# Substitutions in an antibody Fv against a Lentilactobacillus DUF4649 protein

A glutamate in a loop of the target is the most distinctive residue of this site, with both antibody chains gathered around it. The target is a DUF4649 domain-containing protein from Lentilactobacillus, possibly just one domain of it.

Target sequence: MLEITYKNGSSLSKISYNSVEDFIANQRLETPDLEDYYEITSVTIDGKELQLSDSTILGLYKQLTA

Starting Fv: VH: QVQLKQSGPGLVQPSQSLSITCTVSGFSLTSYGVHWVRQSPGKGLEWLGVITGNGKIVYNTPFTSRLSINKDNSKSQVFFKMNSLQSNDTAIYYCARLNLGAGRFFQYWGQGTLVTVSA VL: DILLTQSPVILSVSPGERVSFSCRASQSSGVIIHWYQQRTNGSPRLLIKYDKESADGIPSRFSGSGSGTDFTLSINSVESEDIADYYCQQRHNKRYTFGAGTKLELK

Co-folded model of the target and the binder:
Amino acid sequence: MLEITYKNGSSLSKISYNSVEDFIANQRLETPDLEDYYEITSVTIDGKELQLSDSTILGLYKQLTA
Amino acid sequence: QVQLKQSGPGLVQPSQSLSITCTVSGFSLTSYGVHWVRQSPGKGLEWLGVITGNGKIVYNTPFTSRLSINKDNSKSQVFFKMNSLQSNDTAIYYCARLNLGAGRFFQYWGQGTLVTVSA
Amino acid sequence: DILLTQSPVILSVSPGERVSFSCRASQSSGVIIHWYQQRTNGSPRLLIKYDKESADGIPSRFSGSGSGTDFTLSINSVESEDIADYYCQQRHNKRYTFGAGTKLELK
Repeated sequence: MLEITYKNGSSLSKISYNSVEDFIANQRLETPDLEDYYEITSVTIDGKELQLSDSTILGLYKQLTA
Repeated sequence: QVQLKQSGPGLVQPSQSLSITCTVSGFSLTSYGVHWVRQSPGKGLEWLGVITGNGKIVYNTPFTSRLSINKDNSKSQVFFKMNSLQSNDTAIYYCARLNLGAGRFFQYWGQGTLVTVSA
Repeated sequence: DILLTQSPVILSVSPGERVSFSCRASQSSGVIIHWYQQRTNGSPRLLIKYDKESADGIPSRFSGSGSGTDFTLSINSVESEDIADYYCQQRHNKRYTFGAGTKLELK
């Protein structure tokens, strides 16, 4: 379970994916759920916090596909 | 290898329609969208729209009323149609595909189709 | 929509000179810039992605920099094969915009 808390401007939102693979597949769509520039405030994989070197959706995608 | 091949050049009379076919190879149209971009002397590169892998269509706002994009997944063909052409629609029209998703940059381009709208 | 303003319109340089291309975004939030080269009669070619990362196979003389609203493509020593038009591009809110381009020519 990948869980993402993110901001678009001042709005705080949450989204979850059953797996990291589902997130990656979604981000490869022409119209993904999450824009590359959204700021991540928290991300967990199976309840464990994942530390990001770049706290954006793009940063998460690049870290998970590296 | 990824390739996008476009139908040949066109001479179009004012108020007529433009049709271009983009035939793709090296990838499935169900997995990747095909974008359309034109290049004119006055405005440079201009994004026109996309048909996505799952068949969703997004048009750039100025073209919404006169642009139609469709595809045939089994033939690996994307069809571009634009109505009511005027002289300022003279441009090279490209079909293009993104790289691998995030980042949203165009890695693969067709050879371009020169379209001239006569005066 | 995010507008991209490229300057200057034309750069005239001698071989071996360093040259810089400017791309300015109409807002600072949500901007990620990609750079393309287009030679005469060619399709656009990706040079730099994600502001500063070289695309595969791009000579090391090309580099990208910048953040916020101001982005720069640089060639540290211009070669004759670099004569082309150069474009910046971004995506925001499912829409794509390009700058109007900068032409590089030799003196």

Numbering runs sequentially along each chain, not by an antibody scheme. Structures and outcomes alike come from computer prediction rather than an assay.

The glutamate is target E30. At the start it hydrogen bonds with heavy H35 and the backbone of heavy G33, and lies against heavy T52. Heavy R104 binds the nearby target backbone, while light Y50 and light E53 meet target L58 and K62 on a helix. Each trial builds on the running best, and its substitutions carry forward only if it takes that place.

## Trial 1: heavy V58I and heavy L98Y

Heavy V58 in CDR-H2 has no steady target contact, and heavy L98 in CDR-H3 only grazes target E30. The predicted effect is neutral, so the starting design stays.

Heavy I58 brushes target T31. Heavy Y98 lies against E30 and hydrogen bonds to it, but heavy H35 loses its packing there, so one contact may simply be traded for another.

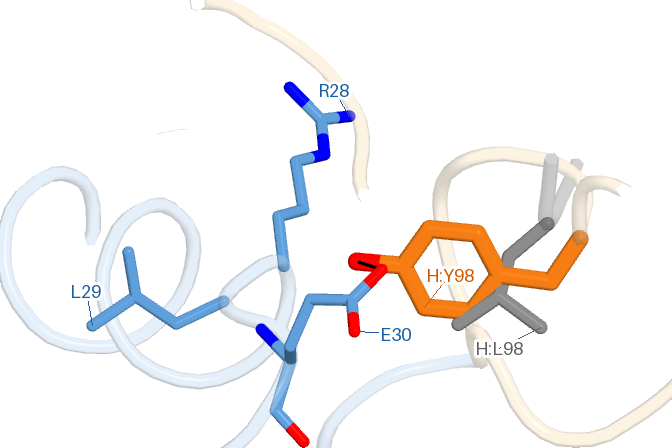
Heavy L98Y near target R28, L29 and E30, with the old side chain gray, the new one orange and the target blue. These views use one predicted model apiece and draw its polar contacts as dashes; a bond that most other predictions lack is treated as absent in the text.

## Trial 2: light K94R

Light K94 in CDR-L3 rests against target T31. Arginine brings no appreciable predicted change and is not kept. It makes the same contact, so either long, positive side chain seems to serve.

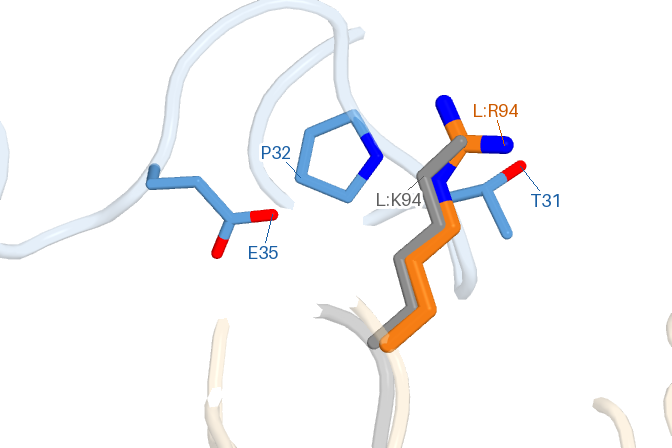
Light K94R beside target T31, P32 and E35.

## Trial 3: heavy L98R

Heavy L98, at the fringe of target E30, becomes arginine. This is a predicted gain, and the design becomes the running best.

Heavy R98 lies along E30, forms a salt bridge with it and hydrogen bonds to the backbone of target R28 and L29. Heavy R104 gains a salt bridge to target D36 and light Y96 a hydrogen bond to E30, while the heavy G33 bond disappears. Arginine probably suits this spot because it offers both a countercharge for the carboxylate and donors for the backbone, a combination that leucine and tyrosine lack.

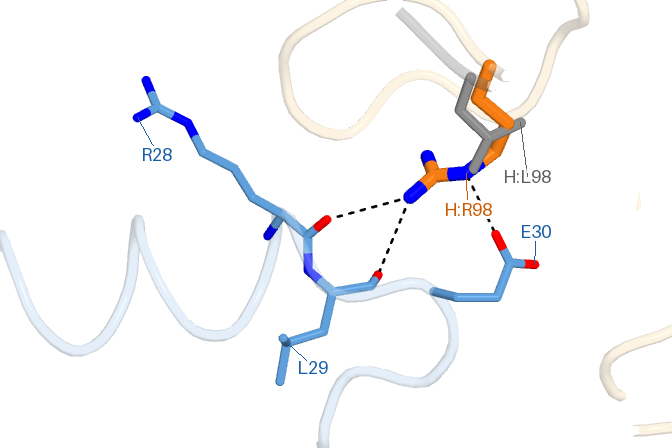
Heavy L98R with target R28, L29 and E30.

## Trial 4: light R91Y

Light R91 in CDR-L3 forms a salt bridge with target E35 and a hydrogen bond to the E30 backbone. Tyrosine gives a large predicted loss and is dropped.

Light Y91 only skims those residues, and the links from heavy R104 to target D36 and light Y96 to E30 also go. In this background, the tyrosine apparently offers nothing to replace the lost polar contacts.

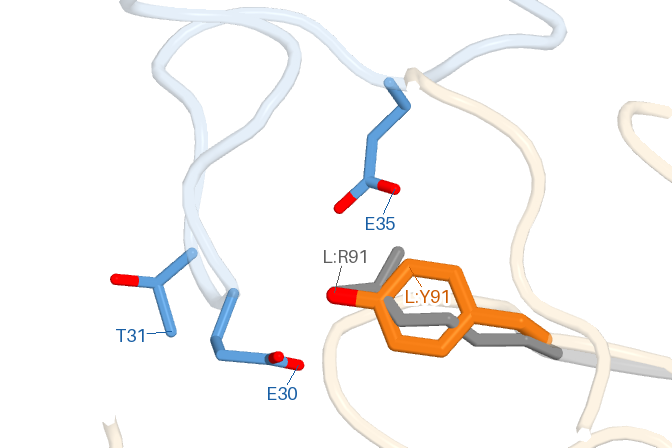
Light R91Y with target E30, T31 and E35.

## Trial 5: heavy R98Y and light G30M

Heavy R98 holds target E30 and the backbone before it, while light G30 in CDR-L1 just reaches target Y37. The predicted effect is strongly negative, and the running best stands.

The complex cannot be placed with confidence, so there are no new contacts to interpret. Losing the arginine's charge is a plausible cause, though the methionine may contribute.

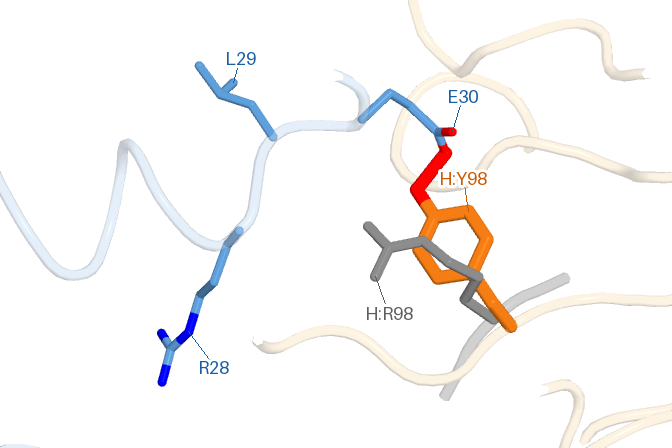
Heavy R98Y with target R28, L29 and E30.

## Trial 6: heavy A102T and light G30W

Heavy A102 in CDR-H3 sits against target Q27 and Y61, and light G30 is at the edge of target Y37. The pair is a predicted loss and is set aside.

Heavy T102 keeps the alanine's partners, and light W30 now packs against Y37. The contacts do not explain the loss, although branching at one position or the loss of glycine at the other could strain a loop.

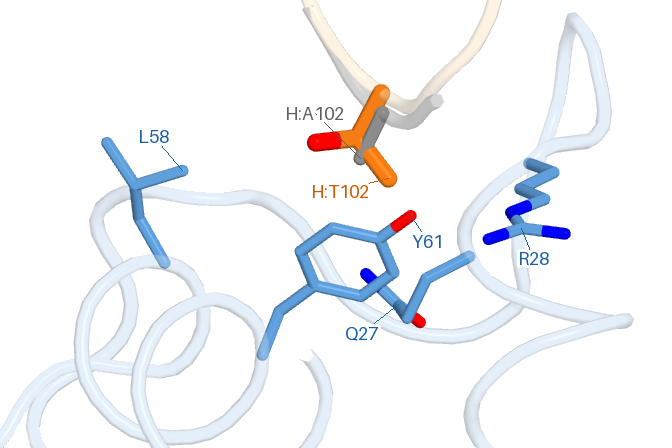
Heavy A102T among target Q27, R28, L58 and Y61.

## Trial 7: heavy V58L and light R91Y

Heavy V58 has no lasting partner, whereas light R91 binds target E35 and the E30 backbone. The predicted effect is negative, leaving the running best unchanged.

Heavy L58 grazes target T31, light Y91 again makes only glancing contact, and heavy R104 loses its bond to the target Q27 backbone. The missing arginine contacts are the likely cost, and the leucine at most softens it.

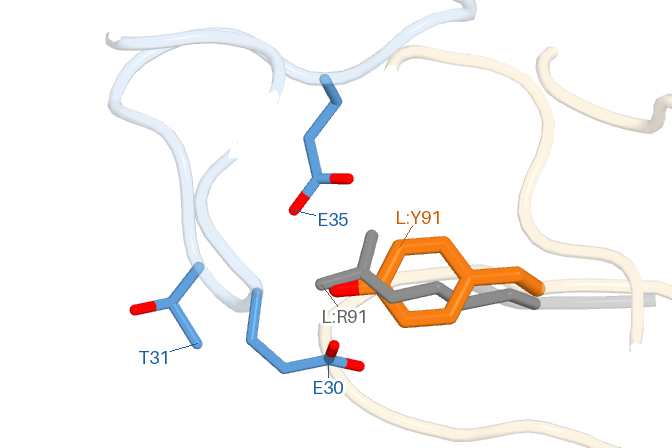
Light R91Y near target E30, T31 and E35.

## Trial 8: heavy G53S and heavy R98G

Heavy G53 in CDR-H2 makes no steady contact, while heavy R98 pairs with target E30 and binds the R28 and L29 backbone. A large predicted loss follows, and neither substitution is kept.

Neither new residue engages the target, and light Y96 lets go of E30. Removing the arginine side chain is the likeliest cause, although the serine is not tested separately.

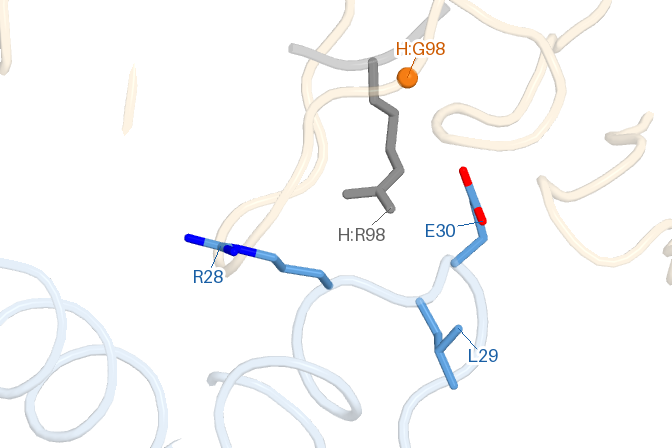
Heavy R98G with target R28, L29 and E30.

## Trial 9: heavy Q107G and light R91Y

Heavy Q107, late in CDR-H3, has no steady target contact. Light R91 still binds target E35 and the E30 backbone. The predicted effect is positive, and both substitutions enter the running best.

Heavy G107 has no partner either, and light Y91 remains marginal, but the surroundings rearrange. Heavy G33 regains its bond to E30, heavy R104 adds one to the E30 backbone, and heavy K56 bonds to target T31. The links from heavy R98 to target L29, heavy R104 to target D36 and light Y96 to E30 are lost.

This design differs from that of trial 4 only by heavy Q107G, so the glycine makes the difference when light Y91 is present. It may let CDR-H3 settle differently. Its effect with light R91 retained is unknown.

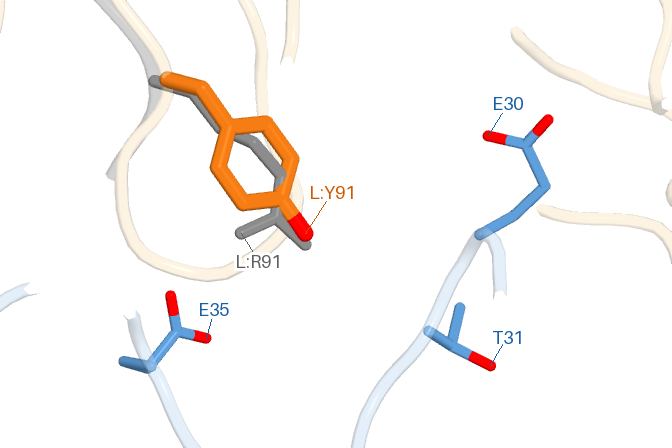
Light R91Y alongside target E30, T31 and E35.

## Trial 10: heavy N54D and light V31I

Neither heavy N54 in CDR-H2 nor light V31 in CDR-L1 steadily touches the target. The predicted effect is negligible, and the pair is not adopted.

Both replacements also stay clear of the target. The bond from heavy K56 to target T31 disappears, which suggests it is dispensable.

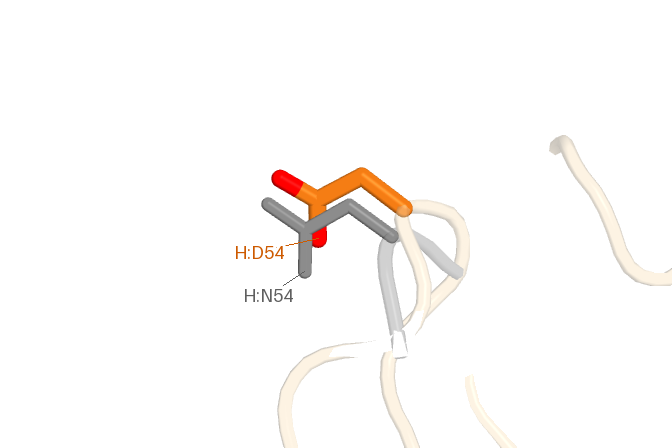
Heavy N54D, with no target residue close enough to draw.

## Trial 11: light Y50W

Light Y50 in CDR-L2 lies against target L58 and K62. Tryptophan produces a predicted loss, so tyrosine stays.

Light W50 touches the same residues, leaving no obvious explanation in the contacts. The larger ring may fit less comfortably against the helix.

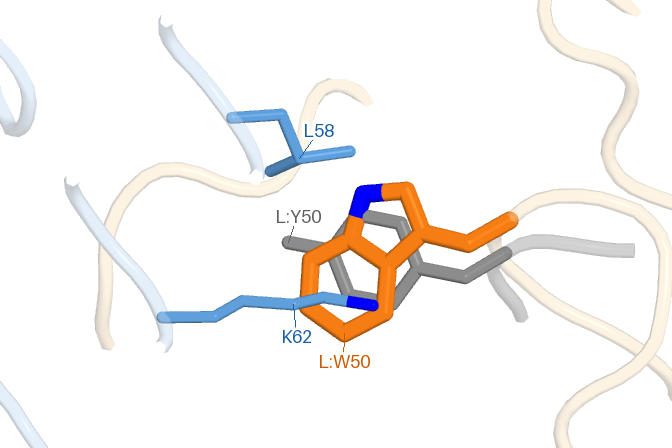
Light Y50W against target L58 and K62.

## Trial 12: heavy N99E and light G30Y

Heavy N99 in CDR-H3 has no regular partner, and light G30 brushes target Y37. Together the substitutions have a negative predicted effect and are discarded.

Heavy E99 finds no partner, light Y30 skims target Y37 and T56, and light I32 gains packing against target D36. An extra negative charge near an acidic loop could be unfavorable, as could replacing glycine, but the trial cannot separate them.

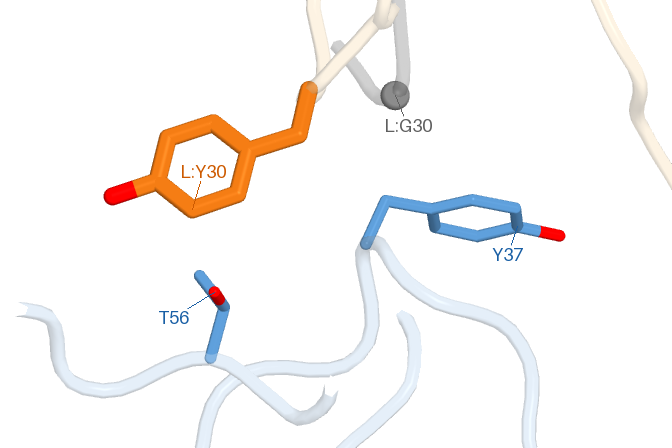
Light G30Y near target Y37 and T56.

## Trial 13: light V31I

Light V31, which lacks a steady contact, now changes alone. The predicted effect is again neutral, and the running best stays. Isoleucine does not engage the target either, so its extra methyl group probably has little to do.

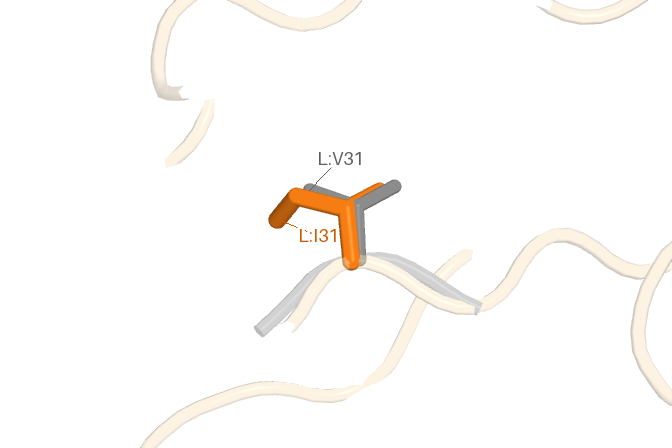
Light V31I, with no target residue near enough to show.

## Trial 14: heavy L100S and light G30Y

Heavy L100 in CDR-H3 has no consistent target contact, and light G30 only nears target Y37. The result is a predicted loss, and neither is retained.

Heavy S100 stays clear and light Y30 merely brushes Y37. Heavy R98 regains the target L29 backbone, and heavy R104 and light I32 engage target D36. Meanwhile, heavy K56 loses target T31, heavy A102 loses target R28, and heavy R104 releases the E30 backbone. This mixed exchange gives no clear cause, though every pair that replaces light G30 has lost ground.

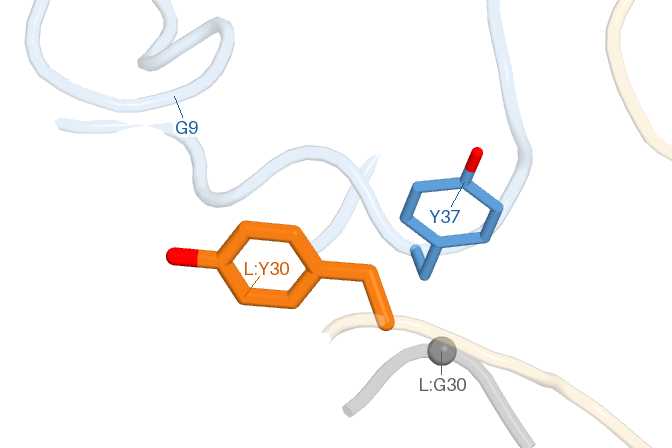
Light G30Y with target G9 and Y37.

## Trial 15: heavy G101L and light H92Y

Heavy G101 in CDR-H3 lightly touches target R28 and Y61, and light H92 in CDR-L3 rests on target Y37. The predicted effect is negative, so the running best holds.

Heavy L101 grazes only Y61, and light Y92 keeps the Y37 contact. Heavy R98 recovers its target L29 bond while heavy K56 loses target T31. The bulkier residues add no contacts of their own, and leucine may restrict a turn that glycine allows.

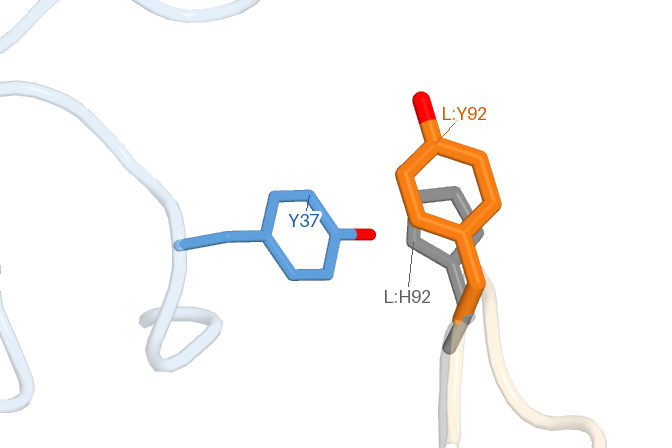
Light H92Y beside target Y37.

## Trial 16: heavy G101A and light Y50L

Heavy G101 skims target R28 and Y61, while light Y50 covers target L58 and K62. This pair brings a large predicted loss and is rejected.

Light L50 keeps L58 but loses K62, and heavy A101 only brushes target Q27, R28 and Y61. CDR-H3 contacts shift: heavy A102 leaves Q27 and R28, heavy L100 meets R28, and heavy G103 bonds to target D36. Leucine may be too small to span the helix patch, but the altered loop could matter as much.

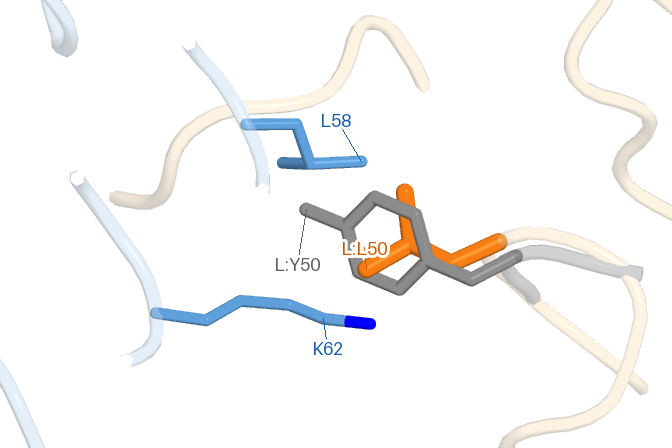
Light Y50L against target L58 and K62.

## Trial 17: heavy R98Q and heavy G101S

Heavy R98 forms a salt bridge with target E30 and binds the R28 backbone, and heavy G101 lies at the margin of target R28 and Y61. The predicted effect is strongly negative, and both are dropped.

Heavy Q98 scarcely reaches E30, and heavy S101 grazes Y61. Heavy R104 trades the E30 backbone for target D36, and light Q27 bonds to target Y37 as light H92 leaves it. Glutamine is polar but shorter and uncharged, so it probably cannot stand in for arginine, although the serine may share the blame.

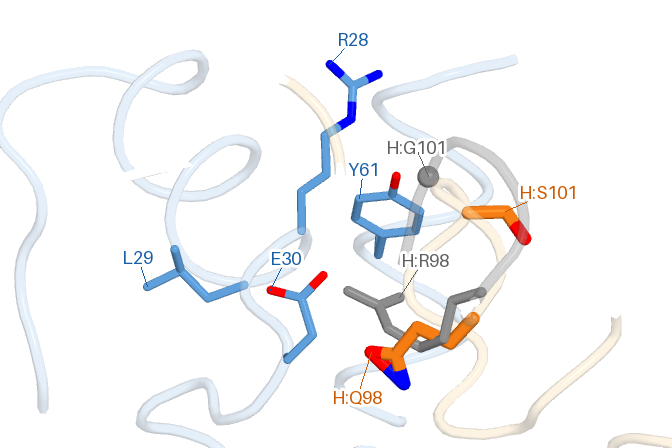
Heavy R98Q and heavy G101S with target R28, L29, E30 and Y61.

## Trial 18: heavy A102Y and light H92Y

Heavy A102 nestles against target Q27, R28 and Y61, and light H92 contacts target Y37. The predicted loss is large, and the running best is unchanged.

Heavy Y102 keeps Q27 and Y61, leaves R28, reaches target L58 and hydrogen bonds to target D36. Light Y92 stays on Y37, and heavy K56 loses target T31. The wider contacts do not account for the outcome. The ring may crowd a space suited to alanine, but neither substitution is isolated.

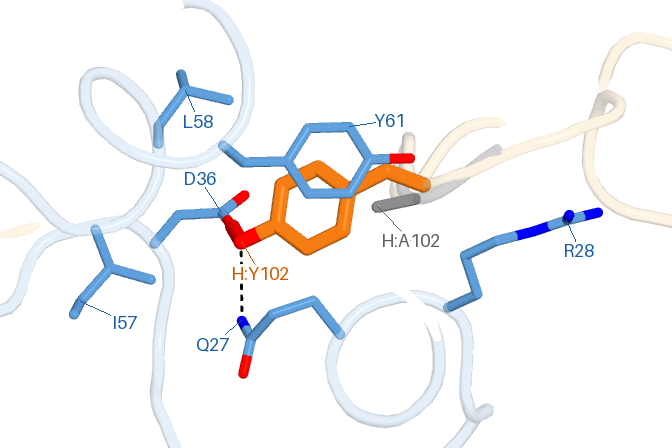
Heavy A102Y among target Q27, R28, D36, I57, L58 and Y61.

## The final design and what the target wants

The overall best is the trial 9 design, carrying heavy L98R, heavy Q107G and light R91Y. It shows a large predicted gain over the start, with a confidently modelled interface.

Final Fv: VH: QVQLKQSGPGLVQPSQSLSITCTVSGFSLTSYGVHWVRQSPGKGLEWLGVITGNGKIVYNTPFTSRLSINKDNSKSQVFFKMNSLQSNDTAIYYCARRNLGAGRFFGYWGQGTLVTVSA VL: DILLTQSPVILSVSPGERVSFSCRASQSSGVIIHWYQQRTNGSPRLLIKYDKESADGIPSRFSGSGSGTDFTLSINSVESEDIADYYCQQYHNKRYTFGAGTKLELK

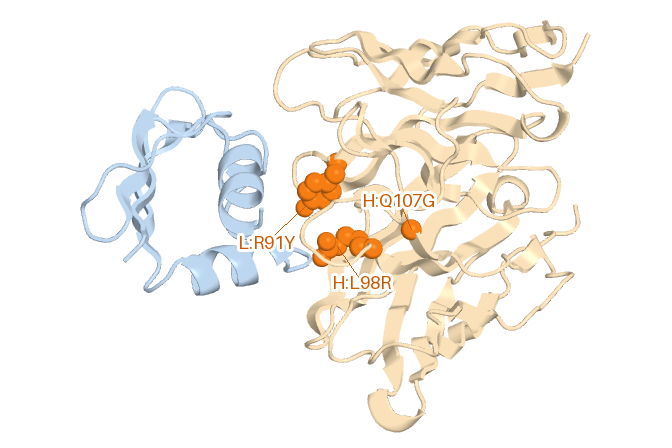
The whole final complex, with the target pale blue, the binder pale orange and side chains that differ from the start as orange spheres.

Above all, the predictions favor arginine at heavy 98, where it pairs with target E30 and binds the adjacent backbone. Every design that removes it shows a large predicted loss, though always alongside another substitution. Heavy G33 and H35 supply hydrogen bonds to E30, heavy V50 and T52 enclose it, and heavy R104 grips the backbone of target Q27, L29 and E30.

At the helix, the modelled interface favors tyrosine at light 50 against target L58 and K62, with an acidic light E53 pairing with K62. Light H92 and N93 hold target Y37. Tyrosine at light 91 is favored only together with glycine at heavy 107.

The predictions discourage tryptophan at light 50 and, on the weaker evidence of paired substitutions, larger residues at heavy G101, heavy A102 and light G30, or tyrosine at light 92. They favor well-placed positive charge and hydrogen bond donors around the acidic loop, with small residues kept where the antibody loops run close to the target.